Engineer: The target is a DUF6922 domain-containing protein from the Parcubacteria group, possibly just one domain of it: MQKLPQIFKSILWAHDFDKCDPEKMKKTIIIQALSYGTLDHWNWIRSFYGDAEITNILSSVPMTEIRSKTRALIETIFNFNDWNYAPRGSK

The starting antibody Fv, numbered sequentially along each chain, is: VH: DVQLQESGPSLVKPSQTLSLTCSVTGDSVTSEMVSWIRKFPGNRLEYMGYVLYNGNAHYNPSLKSRISITRDTSKNQYYLDLNSVTTEDTATYYCANDLQRYWGQGTLVTVSA VL: DIVLTQSPATLSVTPGNSVSLSCRASQSIYFNLHWYQQKSHESPRLLIKFASYLESGIPSRFSGSGSGTDFTLSINSVETEDFGMYFCQQGRTLHLTFGGGTKLEIK

A model of the two together, with the target as the first chain:
């Protein structure tokens, strides 16, 4: 079983890191890395999950799941600009 | 479990458009990334493209000028259109999802005059 | 495009013996390589994901190893049901690709 690198412990603060499974928690790991991670986190998720899977995850979540500060870099690196906008007033 | 089933014509004439449908059913009918893959005579597999969760598609560069992959989420169906076919497009066509964990049964399409 | 080169093209084996199948990538794909089996008249079946993760329901005689550019699928004590085609597939890049396949046949 491929283990999640220790550098992810700091960005998975809401989880028990020793129980994090990269396969089962793919969406959470990608979102946290893209919002709060360093370029080392970004490089790892690209190497492990691949650009196609990351792009699919991005297309499946509301834009607000990704911090606004990193969206421009995501658009450049992944050639992605088809954000899923949430309607105003959603709870 | 998820089930995928390809449907469409088994015989297409050269220069026509090959149109196939992938119907997705089962306990988890929420799979959002569906791929089209074909197997040529001689057992070579080619990844043709896929449609993302938001409905946008990515295509194999070698097919980009003549392929279209779309979906209808209300029917949970995914569509492959391949324009201007030749005999070199004769293959078994598969749809797949969930990182190709689930595959359809495949449909043989022969391109012949 | 990332080219995956599988070798040998055909591998003849007596049931009960062990075999190894090779997949080599034209550039590093880290661990993002998956193995599929396809028996005659069946659809492909995922065996190994991310180089070494055995898919649920796949017999433990199958195992995968490798990273970067060199990957191996191993079958310990081949059974008659294992004969067929084996394909590797990379998922590192936006354009996904398959290897050319290895045919495993009875000796």
């Amino acid at each position: 079983m491929q283990k999640l690198p220790q550098i992810f412990k700091s960005i998975l603060w809401a989880h028990d890191f020793d129980k994090c499974d990269p396969e089962k928690m793919k969406k959470t790991i990608i979102i946290q890395a893209l919002s709060y991670g360093t370029l080392d986190h970004w490089n790892w998720i690209r190497s492990f999950y691949g650009d196609a899977e990351i792009t699919n995850i991005l297309s499946s979540v509301p834009m607000t799941e990704i911090r606004s500060k990193t969206r421009a870099l995501i658009e450049t690196i992944f050639n992605f600009n088809d954000w899923n906008y949430a309607p105003r007033g959603s709870k | 479990d998820v089930q995928l089933q390809e449907s469409g014509p088994s015989l297409v004439k050269p220069s026509q458009t090959l149109s196939l449908t992938c119907s997705v059913t089962g306990d988890s009918v929420t799979s959002e990334m569906v791929s089209w893959i074909r197997k040529f005579p001689g057992n070579r597999l080619e990844y043709m493209g896929y449609v993302l969760y938001n409905g946008n598609a990515h295509y194999n560069p070698s097919l980009k000028s003549r392929i279209s992959i779309t979906r209808d989420t209300s029917k949970n169906q995914y569509y492959l259109d391949l324009n201007s076919v030749t005999t070199e497009d004769t293959a078994t066509y598969y749809c797949a999802n969930d990182l190709q964990r689930y595959w359809g049964q495949g449909t043989l399409v022969t391109v012949s005059a | 495009d990332i080219v995956l080169t599988q070798s040998p093209a055909t591998l003849s084996v007596t049931p009960g013996n062990s075999v190894s199948l090779s997949c080599r990538a034209s550039q590093s794909i880290y661990f993002n390589l998956h193995w599929y089996q396809q028996k005659s008249h069946e659809s492909p079946r995922l065996l190994i994901k991310f180089a070494s993760y055995l898919e649920s329901g796949i017999p433990s005689r199958f195992s995968g190893s490798g990273s970067g550019t060199d990957f191996t699928l191993s079958i310990n004590s081949v059974e008659t049901e294992d004969f067929g085609m084996y394909f590797c597939q990379q998922g590192r890049t936006l354009h996904l690709t398959f290897g050319g396949g290895t045919k495993l046949e009875i000796k």

How does it sit?

Analyst: All structures and binding effects here are computed, with no laboratory measurement behind them. VH CDR-H2 lies against target A52, N56, S59, S60 and D82. VL CDR-L1 and CDR-L3 cover the target's W44 to D51 stretch, while CDR-L2 reaches its N-terminus and E23.

Engineer: VL F31, in CDR-L1, rests on target Q2. What does F31Y do?

Analyst: Computed binding holds steady. The added hydroxyl hydrogen-bonds to Q2, without apparent benefit, so the starting design remains the parent.

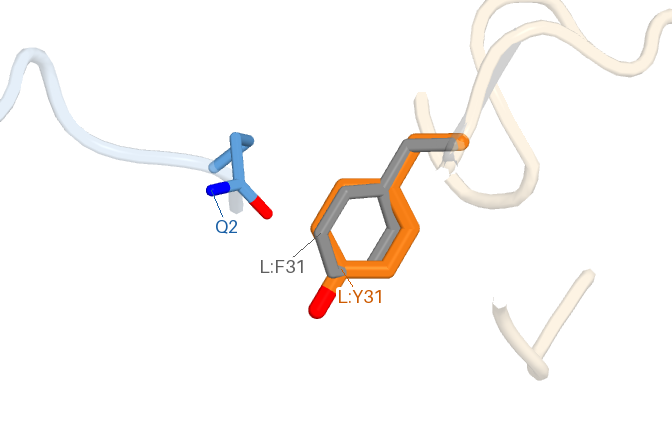
VL F31Y beside target Q2, with the old side chain gray, the new one orange and target residues blue. Throughout, dashed lines are the polar contacts of just the one model drawn; a bond that most other predictions lack is treated as absent in the text.

Engineer: Next is VL F31Y/R92I/T93G. In CDR-L3, R92 forms a salt bridge with target D51 but also lies against the like-charged R46. T93 only grazes target D51 and A52.

Analyst: Computed binding goes up, and this becomes the parent. I92 loses the salt bridge but keeps packing on target S47 and the backbone hydrogen bond to D51. Y31 touches target Q2 and F48. Since F31Y alone is neutral, the CDR-L3 changes probably matter, perhaps by relieving repulsion and letting the loop settle.

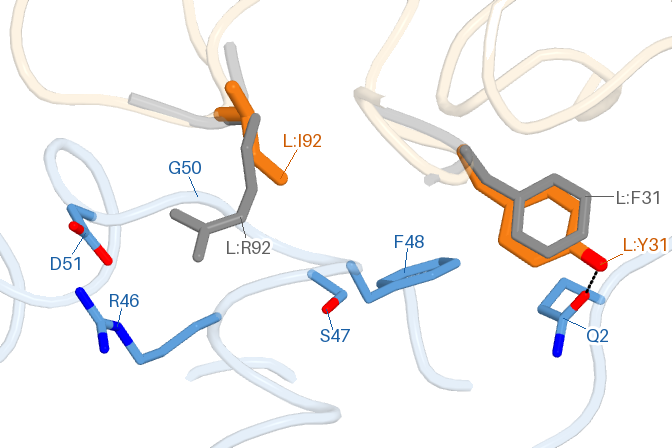
VL R92I and F31Y with target Q2, R46, S47, F48 and D51.

Engineer: What about VL N32S/S52D? N32 hydrogen-bonds to the backbone of target F48 and Y49, while S52 hardly meets target M1 and Q2.

Analyst: The pair is predicted to diminish binding. Neither new residue makes much contact. Serine seems too short for asparagine's hydrogen bonds, though D52 may share the blame.

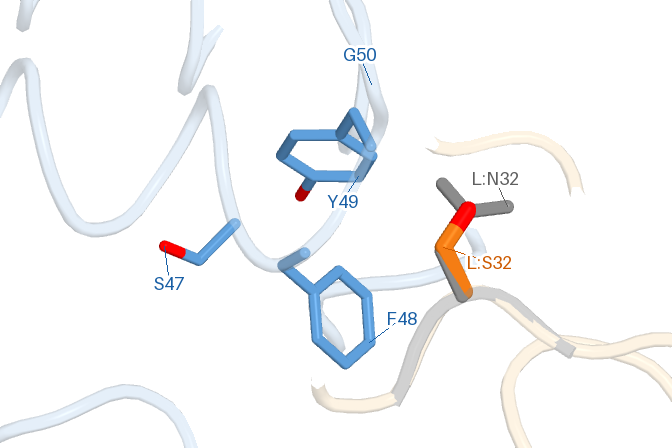
VL N32S near target S47, F48, Y49 and G50.

Engineer: Take VH N54F with VL F50I. N54 touches target S59 and hydrogen-bonds to the D82 backbone. F50 lies against target E23, F48 and Y49.

Analyst: Predicted binding is about level, so the parent stays. F54 spreads over target D82, W83 and N84, but VH Y53 leaves target S59 and S60, and I50 retains only F48. Gains and losses may cancel.

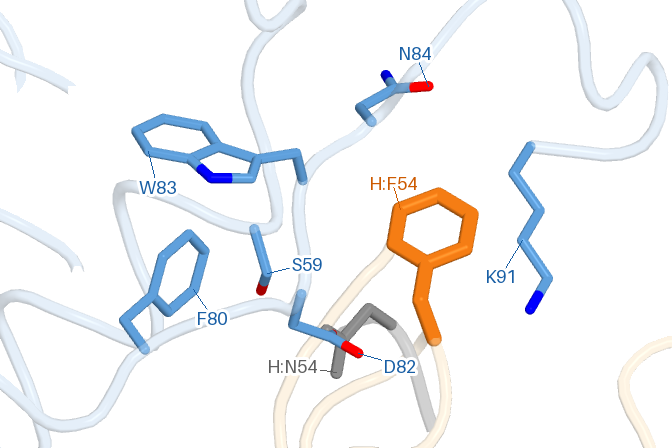
VH N54F with target S59, D82, W83 and N84.

Engineer: VL L94, in CDR-L3, sits against target D51. How does L94F fare?

Analyst: It is predicted to boost binding and is carried forward. The ring keeps D51 and also reaches target F78, plausibly burying hydrophobic surface that leucine misses. Elsewhere, hydrogen bonds appear from VH M33 to target N56 and from VL Y53 to target D21.

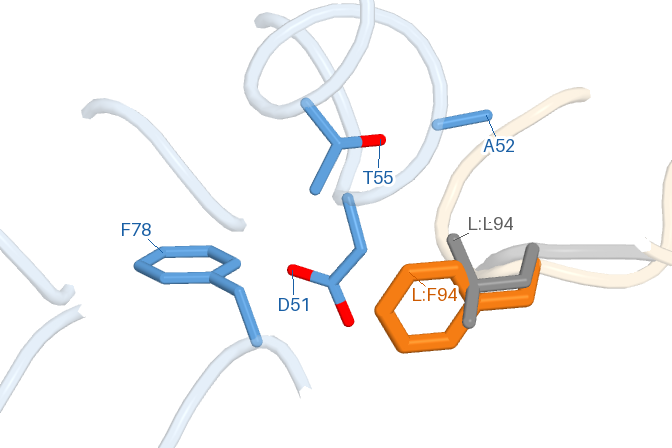
VL L94F with target D51, A52, T55 and F78.

Engineer: VH Y50, in CDR-H2, packs against target A52. And Y50F?

Analyst: Computed binding goes down sharply, and no reliable bound arrangement emerges. Only a hydroxyl is removed, so it may have a polar or structural role, but the contacts don't explain the loss.

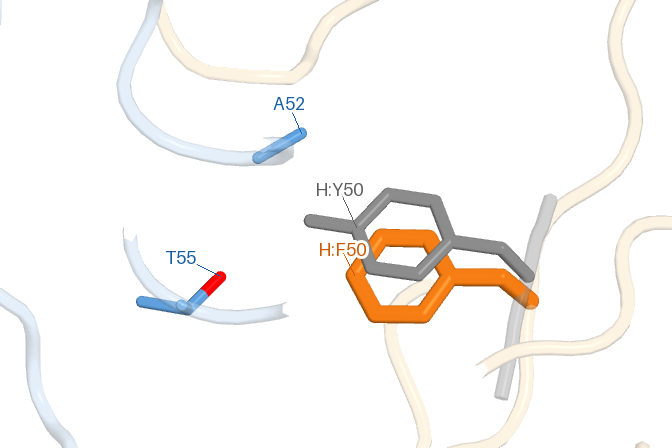
VH Y50F overlaid on the parent's pose, near target A52 and T55.

Engineer: In CDR-H3, VH L99 only brushes target K26 and E53. What happens with L99F?

Analyst: There is no appreciable change in computed binding, and it isn't kept. F99 meets target A52 and E53, and VH R101 pairs with target E23, while VL Y53 loses its bond to D21. More contact need not mean a better fit.

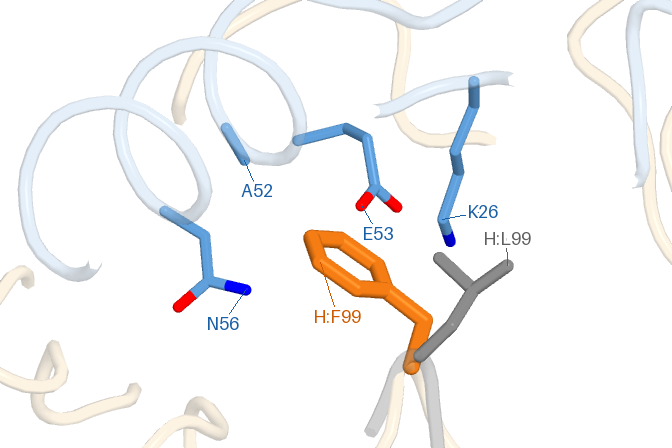
VH L99F with target K26, A52, E53 and N56.

Engineer: Consider VH Y53Q/N56R with VL S52N. Y53 rests on target S59. VH N56 scarcely touches target D82 in this parent, and VL S52 skims target M1 and Q2.

Analyst: Together they are predicted to diminish binding. R56 gains a salt bridge to D82 and a hydrogen bond to the target N79 backbone, while Q53 and N52 make little contact. VH L52 loses S59, and VH N54 loses its bond to D82. The long arginine may displace its neighbors, though it isn't isolated here.

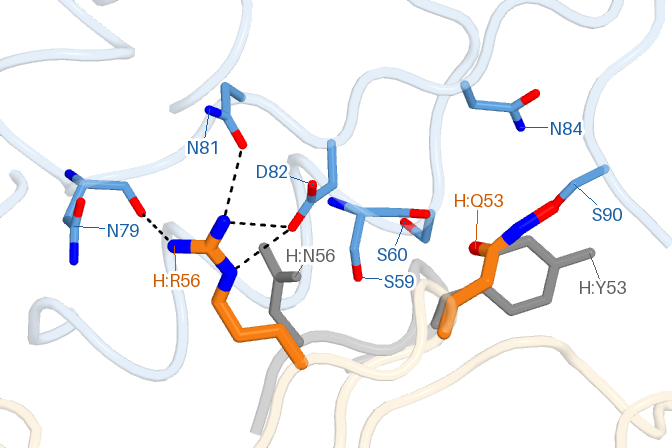
VH Y53Q/N56R with target S59, S60, N79 and D82.

Engineer: And VH Y53Q alone, replacing that ring on target S59?

Analyst: Computed binding stays about the same, as does the parent. Glutamine hardly reaches S59 or S60, so the ring appears dispensable. That points to VH N56R, VL S52N or the combination for the previous loss.

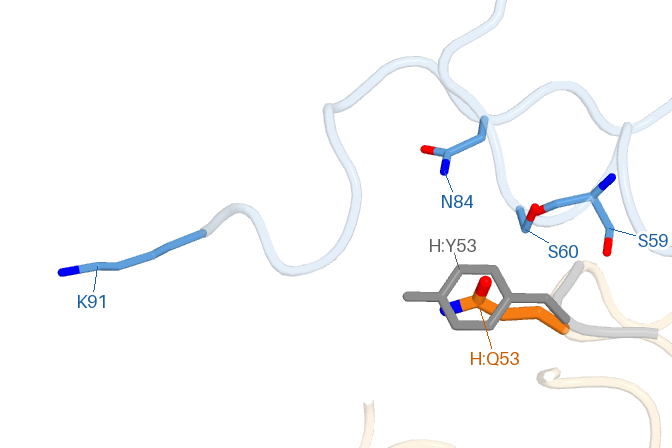
VH Y53Q near target S59 and S60.

Engineer: Now VH Y53L with VL Y53T. The VH tyrosine touches target S59. The VL one, in CDR-L2, lies on target M1 and E23 and hydrogen-bonds to D21 and the Q2 backbone.

Analyst: Computed binding goes up, giving a new parent. VH L53 packs against target S60, and VL T53 hydrogen-bonds to E23, which loses its salt bridge with VL K49. Smaller side chains may let both edges seat better, but neither substitution can be credited separately.

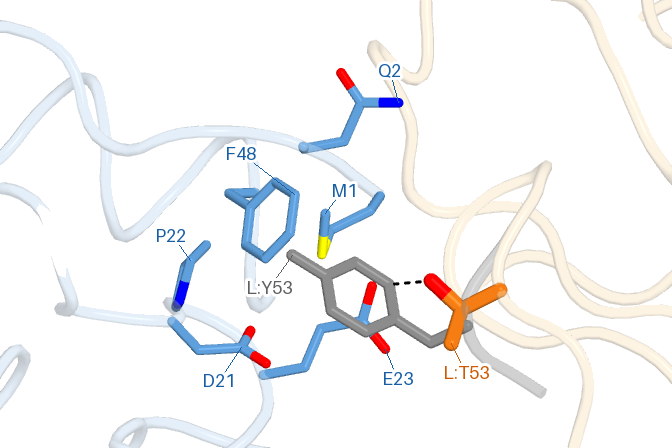
VL Y53T with target M1, Q2, D21 and E23.

Engineer: What does valine do at VH Y50, the residue against target A52?

Analyst: Y50V is predicted to diminish binding severely, leaving no trustworthy pose. Both valine and phenylalanine lack the hydroxyl, which suggests the whole tyrosine matters, beyond hydrophobic contact alone.

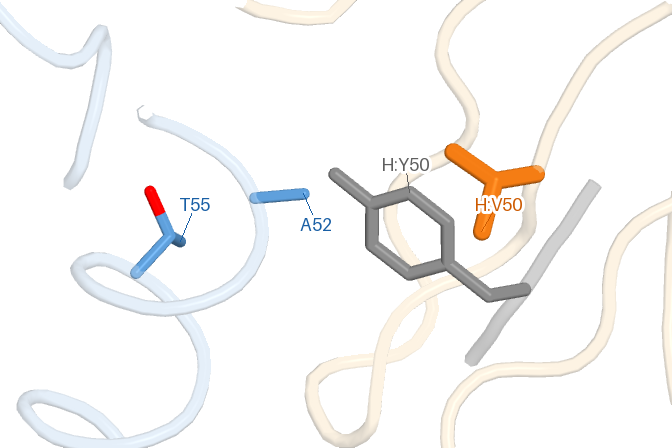
VH Y50V near target A52 and T55.

Engineer: How about VL I29V/S52N? I29 just brushes target S47, and S52 now hydrogen-bonds to the target M1 backbone.

Analyst: Computed binding goes down. V29 stays marginal and N52 loses the M1 bond. VL T53 also leaves target E23, although the VL K49 salt bridge returns. Both variants containing S52N fare worse, which makes it suspect, but it never appears alone.

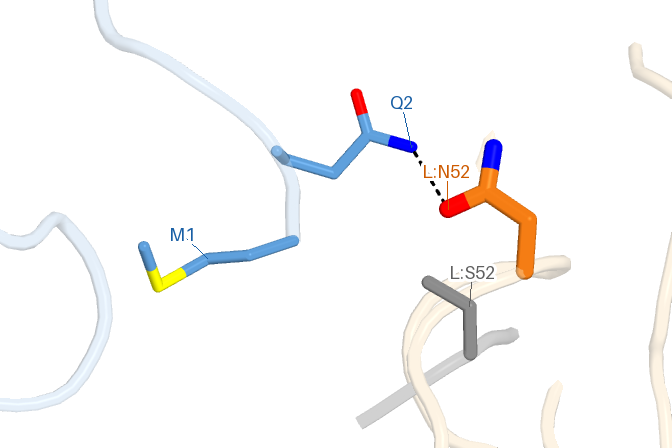
VL S52N beside target M1 and Q2.

Engineer: Next, VL Y31Q/G93S. Y31 hydrogen-bonds to target Q2 and packs on Q2 and F48. G93 shares a backbone hydrogen bond with target A52.

Analyst: Computed binding goes down steeply, with no dependable placement on the target. Glutamine gives up the aromatic face, and serine adds a side chain where the backbones meet. Either could be responsible.

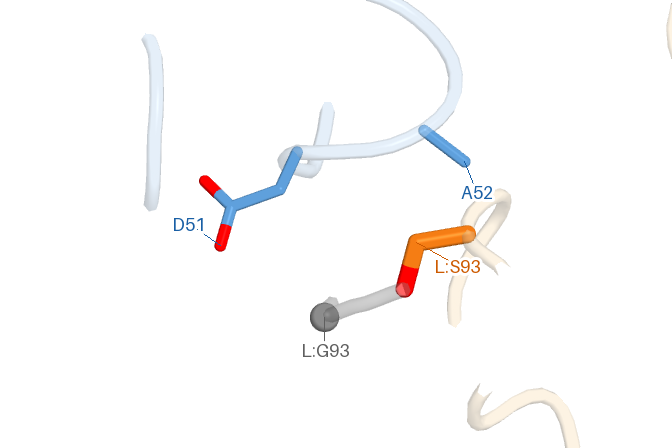
VL G93S overlaid on the parent's pose, beside target D51 and A52.

Engineer: VH L53 touches target S60, and VL G93 has that bond to target A52. What of VH L53D with VL G93T?

Analyst: These are predicted to diminish binding greatly, and the complex becomes uncertain. Aspartate puts a charge at a packing site, and threonine may crowd the backbone contact. The starting design accommodates T93, however, so any need for glycine would depend on the remodelled surroundings.

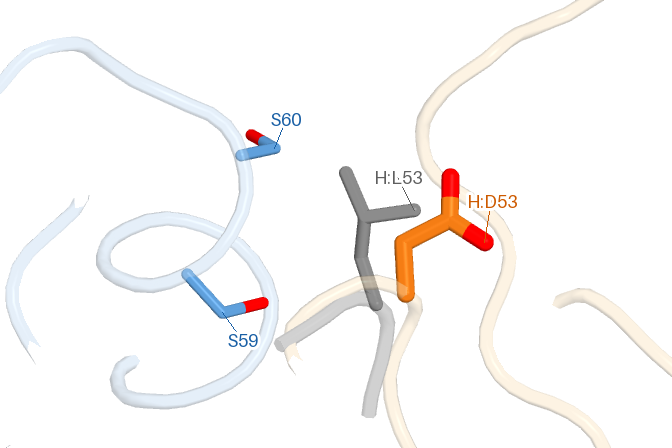
VH L53D overlaid on the parent's pose, near target S59 and S60.

Engineer: VH S31, in CDR-H1, has no consistent target contact. Does S31N matter?

Analyst: Computed binding is essentially unchanged, and the parent stands. Asparagine finds no lasting partner either, as expected outside the interface.

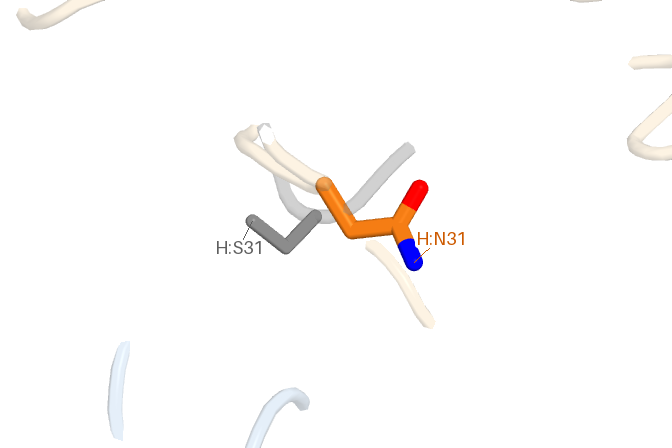
VH S31N, with no target residue close enough to be drawn.

Engineer: Take VL F50D/G91Y. F50 lies against target E23 and F48, while G91 lightly touches target Y49, G50 and D51.

Analyst: A large drop in computed binding follows, without a credible pose. Aspartate would replace aromatic packing with a negative charge near E23, and tyrosine may not fit where glycine sits. Their effects can't be separated.

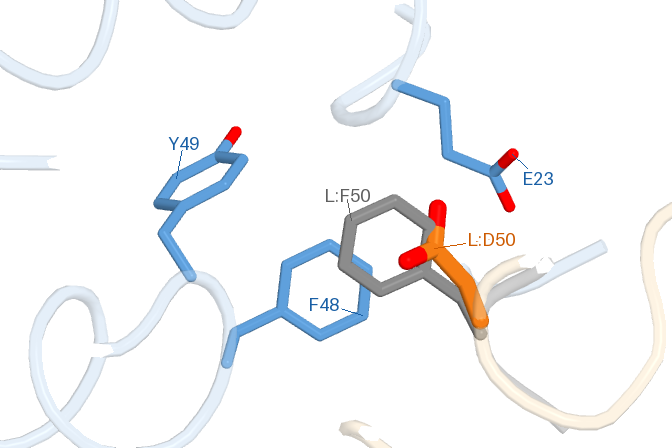
VL F50D overlaid on the parent's pose, with target E23, F48 and Y49.

Engineer: And VL Y31G/K49G? Y31 contacts target Q2 and F48, and framework K49 now hardly reaches target E23.

Analyst: Computed binding goes down heavily, and no convincing complex forms. Losing the ring is a likely cause, consistent with the Y31Q variant, but a framework glycine could also loosen the support for CDR-L2.

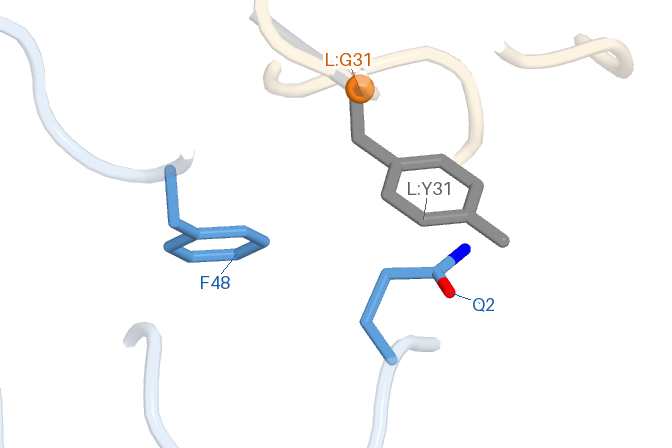
VL Y31G overlaid on the parent's pose, near target Q2 and F48.

Engineer: Which design comes out best overall?

Analyst: The one carrying VH Y53L and VL F31Y/Y53T/R92I/T93G/L94F. Its predicted binding is far better than the starting design's, and its interface is modelled with confidence.

Its sequence is: VH: DVQLQESGPSLVKPSQTLSLTCSVTGDSVTSEMVSWIRKFPGNRLEYMGYVLLNGNAHYNPSLKSRISITRDTSKNQYYLDLNSVTTEDTATYYCANDLQRYWGQGTLVTVSA VL: DIVLTQSPATLSVTPGNSVSLSCRASQSIYYNLHWYQQKSHESPRLLIKFASTLESGIPSRFSGSGSGTDFTLSINSVETEDFGMYFCQQGIGFHLTFGGGTKLEIK

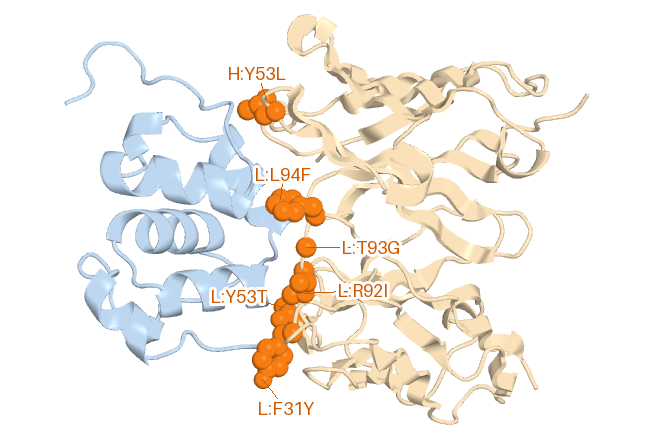
The final complex, with the target pale blue, the binder pale orange and side chains that differ from the start as orange spheres.

Engineer: So what does this target want from a binder?

Analyst: The predictions favor aromatic rings at VL 30, 31 and 50 around target F48, with VL N32 hydrogen-bonding to the backbone there. In CDR-L3 they favor uncharged I92 near target R46, G93 meeting the backbone at A52, and F94 reaching F78. Tyrosine at VH 50, against target A52, is the clearest single preference. At the edges, the best design has small polar VL S52 and T53 toward target M1 and E23, leucines at VH 52 and 53 along the T55 to S60 helix, and VH N54 and N56 at target D82.

The predictions argue against replacing VH Y50. With less certainty, since these changes come in combinations, they disfavor removing the VL 31 ring, shortening VL N32, enlarging VL G91, G93 or S52, and placing aspartate at VL 50 or VH 53. An extra salt bridge or hydrogen bond does not by itself assure better predicted binding.